The binder covers an exposed strand edge near the target's C-terminus, along with a hydrophobic patch and the loops beside it. The target is a hexapeptide repeat of a succinyl-transferase from Hyphomicrobiales, and the binder is a 72-residue minibinder. All structures and binding effects here are computed predictions, not laboratory measurements.

Target sequence: MKEAIRKLVRLAPVTILVRLSMWAIGAALRAASVLKTAALFPHAAELPYCHWSVTVKNAENIRLGQGVVIGPKCTLGATGGITLGDHVRLSEGVMIESAGLDFTRDPPYPHVHRPIFIEEGVWIGAHAVILAGVTVGARSIVGAGAVVSRSVPADTIVAGTGVNQWPRQEGRTHRGER

Starting binder: MSDAERPHRVLVILEDGSYYVKHLTQAGIMRLFMELQGTGQSFVIRQIAEDADPREAAEQTIRELGEFFKLN

Predicted structure:
């Protein structure tokens, strides 16, 4: 009894201090998220939810709709422009990069910057990558970890990294069934 | 009636280039998405019109994905 009580007293003050410190850090980070978001998007009609850990390059080239959510650890490279439509949700670790290289030329490859459009209602899964010049059509879903180098039509779910490397037309097989 | 309750005609295109059509509610589409994602393969699920030809829709979907990449 006495030894257990003594251990509890010695640990309880440290535990309480750690919990209070984590709460205070959390509150400061939420406040930092709001302040950073307001500084990044001073002309937005409605501030998005933008986690403080988000990295943004050239925020002045980002256009935002209503109800946008930008999750933790996202990277937005907006040198070529990024538009996020109404109710777009970016999951954790999403990379949207509007800069790239022109591989149709000889090395050293020139830089190119092409706008990216994420239309209304789109949900981008965790750690997905959206490359320069891509439009993700309205209400579409990009699966977690997908690398999207080609535009996605509206009302479409794409997943995996191989969506850009389908077999030639003659290799396609209709499996039928409703 | 909400979109979640309304069945949709969906085209599914798999990594090997094969495709099929299903009629699924929004919940059914999300279930299929999660099932296919568990296989580790790449895929596309796209809503299509009731009168769309599955082969033409699959070819169009692949063209649309490719045609938006104009890398110089």
């Amino acid at each position: 009894m006495k030894e257990a009580i003594r251990k509890l007293v010695r640990l309880a003050p440290v535990t309480i201090l750690v919990r209070l410190s984590m709460w205070a850090i959390g509150a400061a980070l939420r406040a930092a998220s709001v302040l950073k978001t307001a500084a990044l998007f001073p002309h937005a009609a409605e501030l998005p939810y933008c986690h403080w850990s988000v990295t943004v390059k050239n925020a002045e080239n980002i256009r935002l709709g209503q109800g946008v959510v930008i999750g933790p650890k996202c990277t937005l490279g907006a040198t070529g422009g990024i538009t996020l439509g109404d109710h777009v949700r970016l999951s954790e670790g999403v990379m949207i990069e509007s800069a790239g290289l022109d591989f149709t030329r000889d090395p050293p490859y020139p830089h190119v910057h092409r706008p990216i459009f994420i239309e209304e209602g789109v949900w981008i899964g965790a750690h997905a990558v959206i490359l320069a010049g891509v439009t993700v059509g309205a209400r579409s879903i990009v699966g977690a970890g997908a690398v999207v180098s080609r535009s996605v039509p509206a009302d479409t779910i794409v997943a995996g990294t191989g969506v850009n490397q389908w077999p030639r037309q003659e290799g396609r097989t209709h499996r039928g069934e409703r | 009636m909400s979109d979640a309750e309304r069945p949709h005609r969906v085209l599914v295109i798999l990594e090997d280039g094969s495709y099929y059509v299903k009629h699924l509610t929004q919940a059914g589409i999300m279930r299929l998405f999660m099932e296919l994602q568990g296989t580790g393969q790449s895929f596309v699920i796209r809503q299509i019109a009731e009168d769309a030809d599955p082969r033409e829709a699959a070819e169009q979907t692949i063209r649309e994905l490719g045609e938006f990449f104009k890398l110089n």

At the start, the binder's F43, I45 and Q47, in strand 3, pair backbone to backbone with the target's A159, I157 and D155. Helix 1 covers the patch around target I141, while strands 1 and 2 meet the target's C-terminal tail.

## Round 1: Y19F+M30E+F43L

Following Y19F+M30E+F43L, the complex is predicted to be less stable, with no reliable pose. Originally, binder Y19 in strand 2 lies along target R172 to H174, M30 in helix 1 touches W123 and I141, and F43 rests on A159. A charge against that hydrophobic patch is a plausible problem, but the edits cannot be separated. The starting binder remains the working design.

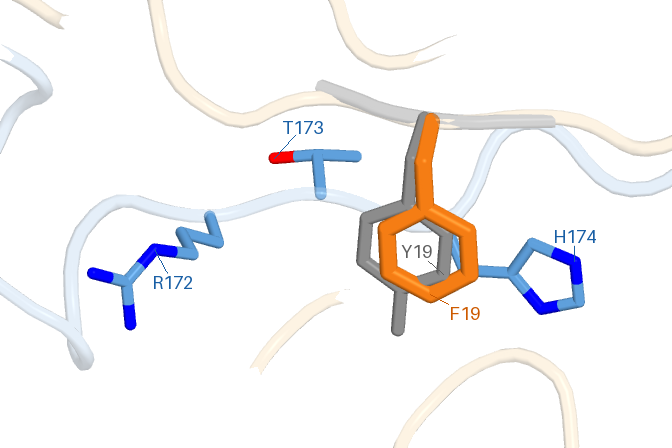
Y19F laid onto the earlier pose near target R172, T173 and H174, with the old side chain gray, the new one orange and target residues blue. Here and below, any dashes link polar atoms that lie close in one sampled model; a bond that most other predictions lack is treated as absent in the text.

## Round 2: G66P

Here's what G66P does to this binder: it raises predicted affinity by a large margin. The loop glycine has no steady target contact, whereas proline sits against target R150. The pose shifts, and binder E67 gains hydrogen bonds to target S149 and the R150 backbone, while I13, D16 and S18 lose contacts with the target's tail. Proline restricts the backbone, so it may hold the loop in a shape that suits this surface. G66P enters the working design.

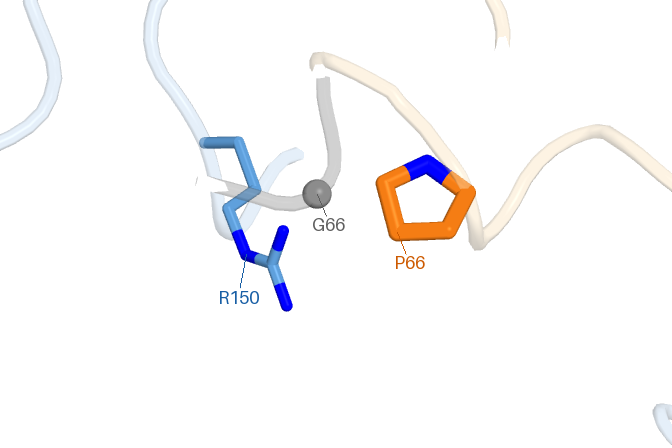
G66P beside target R150, with the old binder laid onto the new pose.

## Round 3: Q26N

Predicted affinity after Q26N: about unchanged. Neither amide at this helix 1 position makes steady contact with the target, so shortening the side chain probably costs little. The working design keeps Q26.

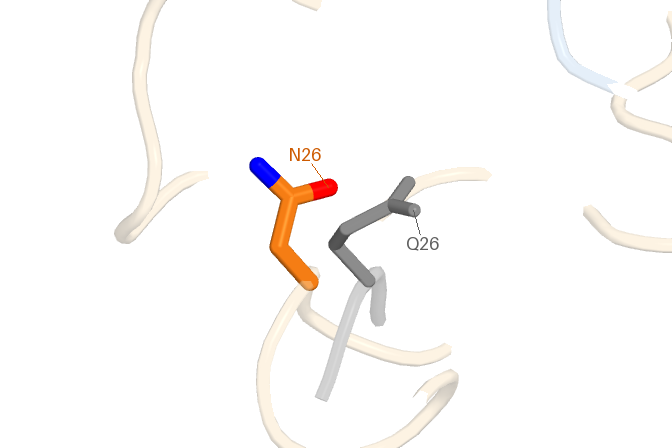
Q26N, with no target residue close enough to draw.

## Round 4: F33V+F43Y+F68D

Following F33V+F43Y+F68D, the modelled complex is far less stable and cannot be placed with confidence. In the working design, helix 1's F33 covers target I141 and I157, F43 meets A159, and the loop residue F68 lies over A146, V158 and A159. The edits shrink one side chain and bring a hydroxyl and a charge to nonpolar surface, any of which could hurt. None is kept.

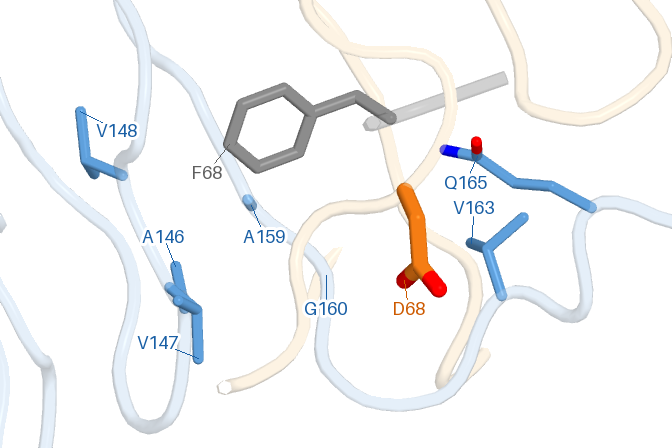
F68D laid onto the earlier pose, with target residues including A146, V147, V148 and A159.

## Round 5: Y19W

Here's what Y19W does: it leaves predicted affinity about the same. Since the pose shift in round 2, binder Y19 has no steady hold on the target's tail, and the larger tryptophan ring finds none either. Y19 stays.

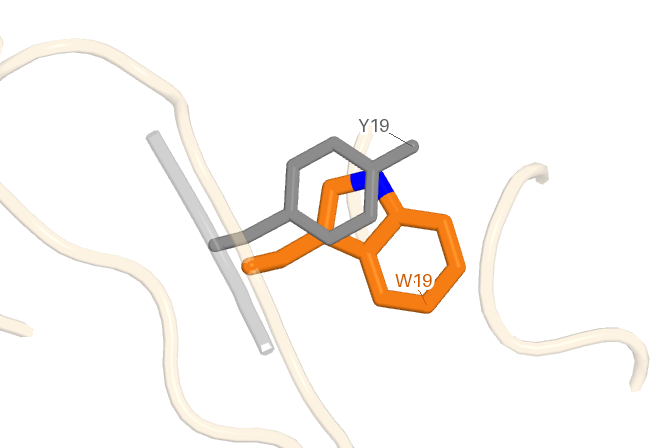
Y19W, with no target residue near enough to be shown.

## Round 6: R9K+L11V

Predicted affinity after R9K+L11V: improved. Both positions are in binder strand 1, and neither touches the target steadily before or after, so the contacts don't explain the gain. Valine favors strands and might help the binder's own fold, but its effect is not isolated. Both edits are carried forward.

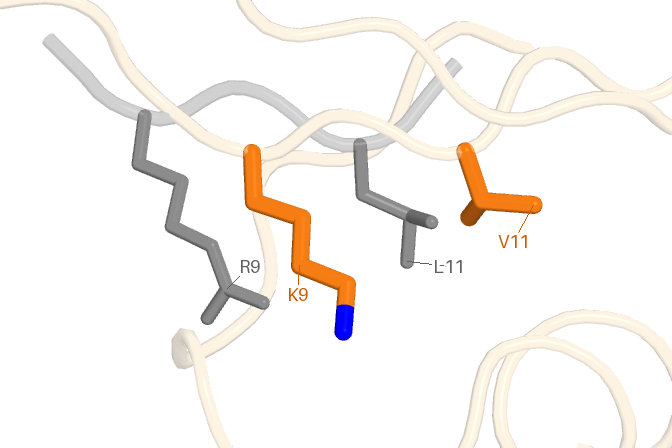
R9K+L11V, with no target residue within drawing range.

## Round 7: S42P

Following S42P, the complex is expected to be less stable. Binder S42, in the loop just before strand 3, only grazes target A159 to G162, while proline settles against G160. Despite that contact, proline's rigid backbone and missing amide hydrogen may suit the entry to the paired strand poorly. The working design keeps serine.

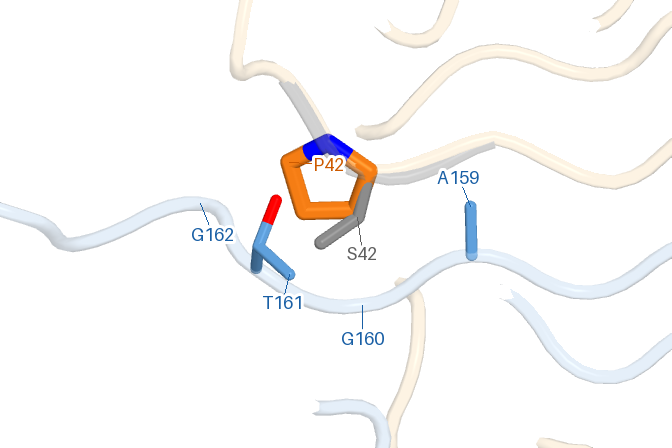
S42P alongside target A159, G160, T161 and G162.

## Round 8: P7L+Y19W

Here's what P7L+Y19W does: it keeps computed affinity roughly level. Position 7, in the binder's N-terminal loop, has no steady target contact as proline or leucine, and W19 again finds no lasting partner. Neither edit is adopted.

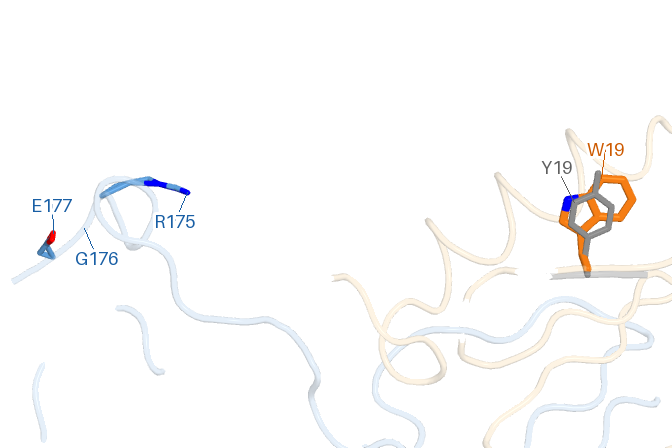
Y19W with target R175, G176 and E177.

## Round 9: L71V

Predicted affinity after L71V: essentially unchanged. This residue is next to the binder's C-terminus, and neither hydrophobic side chain engages the target steadily, so there is little to lose by trimming it. L71 stays.

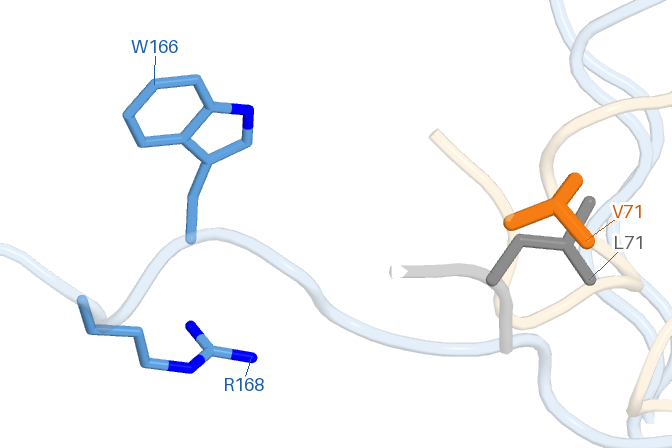
L71V with target W166 and R168.

## Round 10: R46S+F69N

Following R46S+F69N, the predicted complex is much less stable. In strand 3, binder R46 lies against target P153; serine instead touches and hydrogen bonds to T156. In the loop, F69 brushes target N164, and asparagine loses even that. The pose shifts, removing the contacts of binder F33 with G143 and L65 with R150, plus E67's hydrogen bond to S149. Either larger side chain may have been supporting the earlier arrangement. Both edits are dropped.

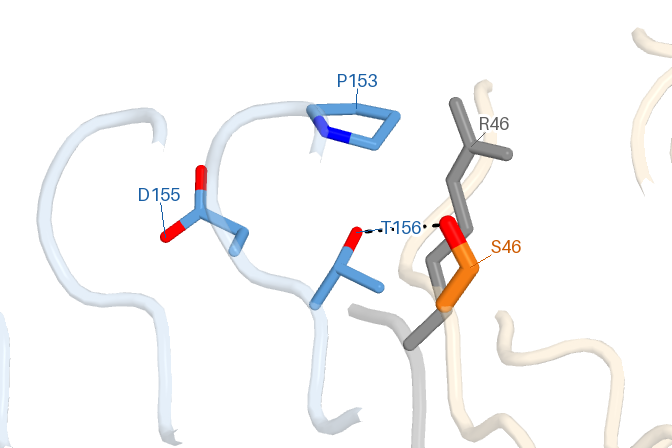
R46S with target P153, D155 and T156.

## Round 11: M30N+R46Y+L71V

Here's what M30N+R46Y+L71V does: it lowers predicted affinity sharply. The short, polar N30 gives up methionine's contact with target I141, and Y46 meets T156 in place of P153. Binder Q47 also loses its backbone pairing with D155, suggesting that the end of the strand lifts away. V71 makes no steady contact and changes little on its own in round 9, so the other two edits are likelier causes. The working design stands.

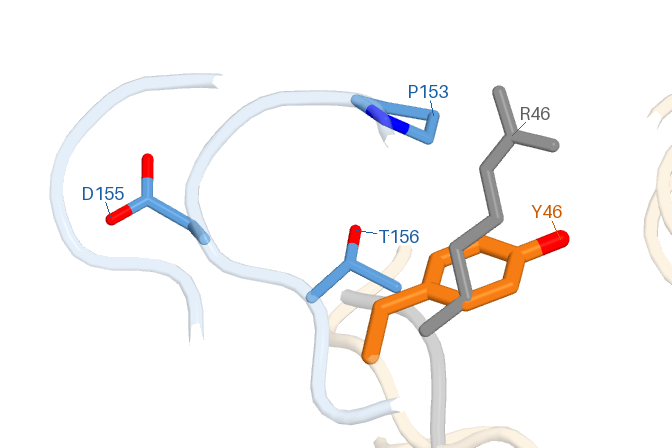
R46Y near target P153, D155 and T156.

## Round 12: P66L+E67R+F68L

Predicted affinity after P66L+E67R+F68L: greatly reduced, with no trustworthy pose. Beforehand, binder P66 and E67 hold the target's S149 and R150 loop, and F68 covers V158 and A159. The edits together remove proline's rigidity, put a positive charge near R150 and take away an aromatic ring, so no single cause can be assigned. None is carried forward.

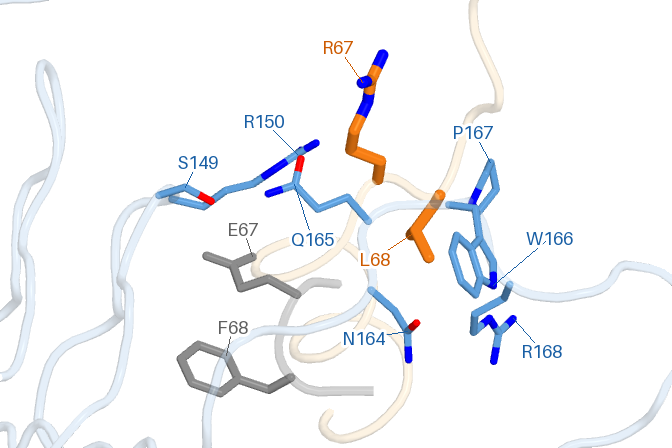
E67R and F68L laid onto the earlier pose, with target S149, R150 and N164 to R168.

## Round 13: H8K+Q37E+K70R

Following H8K+Q37E+K70R, the complex is predicted to be more stable. In helix 1, Q37 only skims target G143 and A144, whereas glutamate hydrogen bonds to the A144 backbone. In the C-terminal loop, K70 grazes V163, whereas arginine rests against N164, although close to the like-charged R168. Position 8 in strand 1 stays out of steady contact. The new contacts could explain the gain, though neither is tested alone. All three edits join the working design.

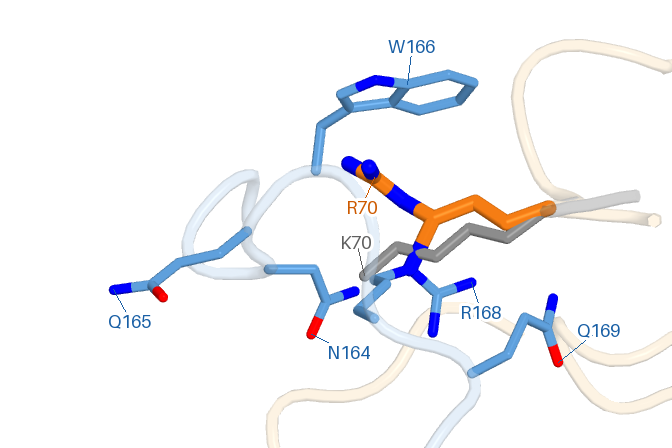
K70R with target N164, Q165, W166, R168 and Q169, the old binder laid onto the new pose.

## Round 14: E37M+R70D+N72L

Here's what E37M+R70D+N72L does: it lowers expected affinity. Methionine loses E37's hydrogen bond and only brushes target A144 and A159. D70 removes the like-charge pairing with R168 but also loses the N164 contact, and the terminal L72 gives up a faint touch on Q169. Those losses appear to outweigh any relief of repulsion. The edits are discarded.

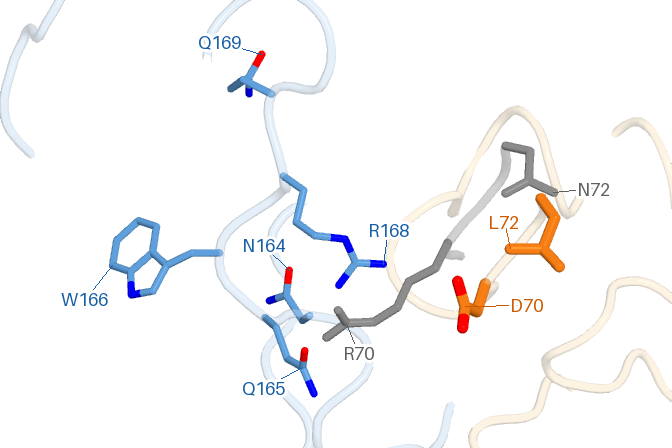
R70D and N72L with target N164, Q165, W166, R168 and Q169.

## Round 15: R46V+E64D+E67R

Predicted affinity after R46V+E64D+E67R: reduced. V46 leaves target P153 and only grazes D155 and T156. In helix 2, E64 lightly touches R150 and P153, and the shorter aspartate reaches only R150. R67 meets V147 and still hydrogen bonds to S149, but loses glutamate's bonds to the S149 and R150 backbone, plausibly because arginine's side chain cannot accept them. Binder R63 gains a backbone hydrogen bond to R150, while R70 leaves N164. None of these edits is kept.

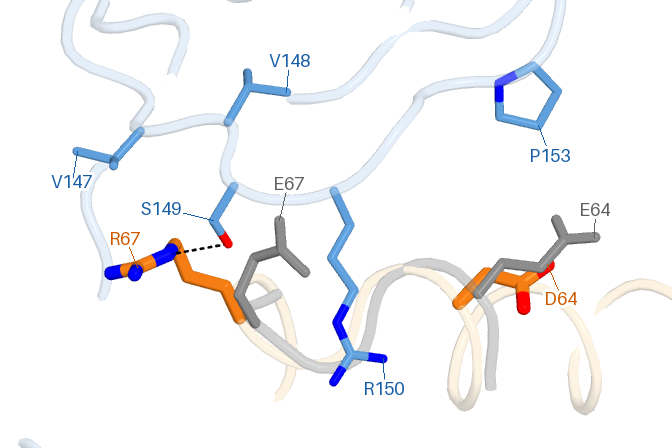
E67R and E64D with target V147, V148, S149, R150 and P153.

## Round 16: F33S

Following F33S, the modelled complex is less stable. Phenylalanine spans target I141, G143 and I157, while serine reaches only I157. Binder E37's hydrogen bond to A144 and R70's contact with N164 also disappear. This single edit suggests that the ring both covers the hydrophobic patch and helps seat the rest of the binder. F33 stays.

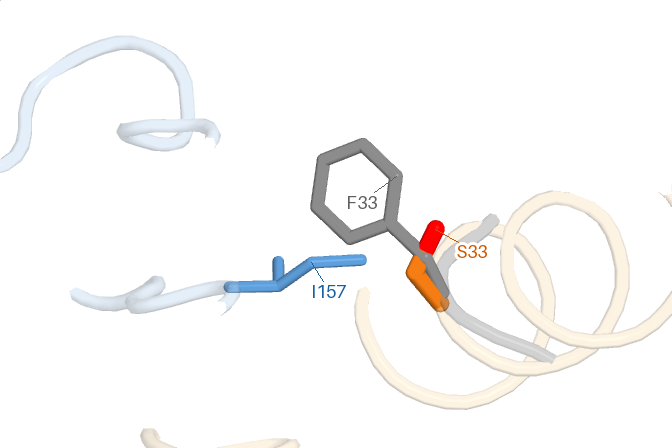
F33S beside target I157, with the old binder laid onto the new pose.

## Round 17: F68M

Here's what F68M does: it lowers predicted affinity. Methionine keeps the contacts with target V158 and A159 but misses A146. Next door, binder E67 gains a salt bridge with R150 and loses its hydrogen bonds to S149 and the R150 backbone. Hydrophobicity alone seems insufficient here, and the broad, rigid ring may help position the loop. F68 stays.

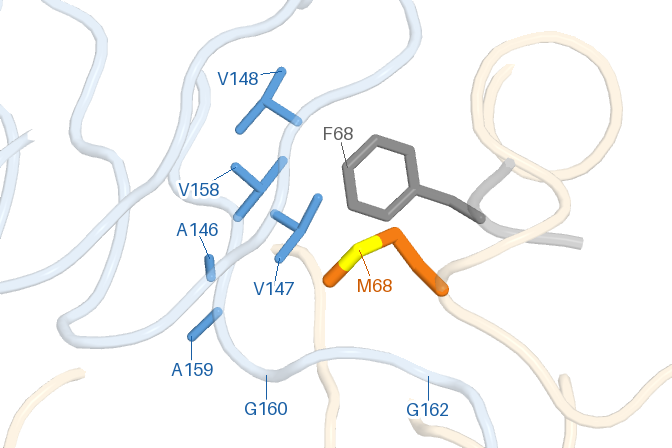
F68M with target residues including A146, V158 and A159.

## What the predictions favor

The best design overall comes from round 13. It carries H8K+R9K+L11V+Q37E+G66P+K70R, has a confidently modelled interface, and is predicted to bind far better than the start.

Final binder: MSDAERPKKVVVILEDGSYYVKHLTQAGIMRLFMELEGTGQSFVIRQIAEDADPREAAEQTIRELPEFFRLN

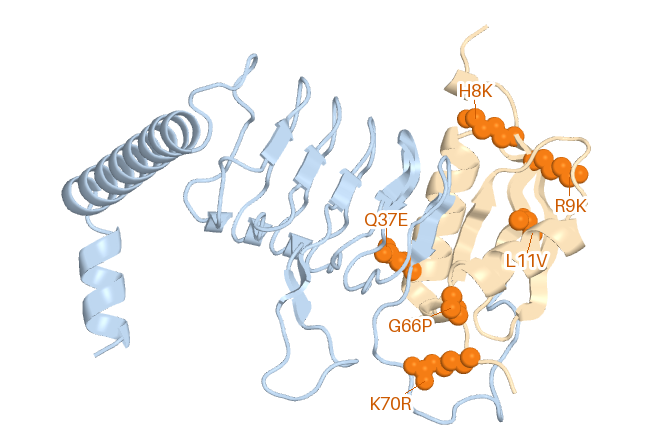
The whole final complex, with the target pale blue, the binder pale orange and side chains that differ from the start as orange spheres.

The predictions favor a binder strand that pairs with target D155, I157 and A159 through Q47, I45 and F43, with V44 against V158. Serine is preferred to proline just before it, at 42. Long R46 against target P153 looks worth keeping, although its replacements all come with other edits.

On either side of that strand, the target favors large hydrophobic side chains. Binder F33 covers I141, G143 and I157, helped by M30 on I141, and F68 covers A146, V158 and A159. Around target S149 and R150, the clearest gain comes from a rigid proline at binder 66, flanked by nonpolar L65 and hydrogen-bonding E67. At the rim, E37 bonding to the A144 backbone and R70 against N164 have support only as part of a group.

The predictions argue most directly against serine at binder 33, proline at 42 and methionine at 68. Combined edits also caution against polar residues at 30, a negative charge at 68 and a positive charge at 67.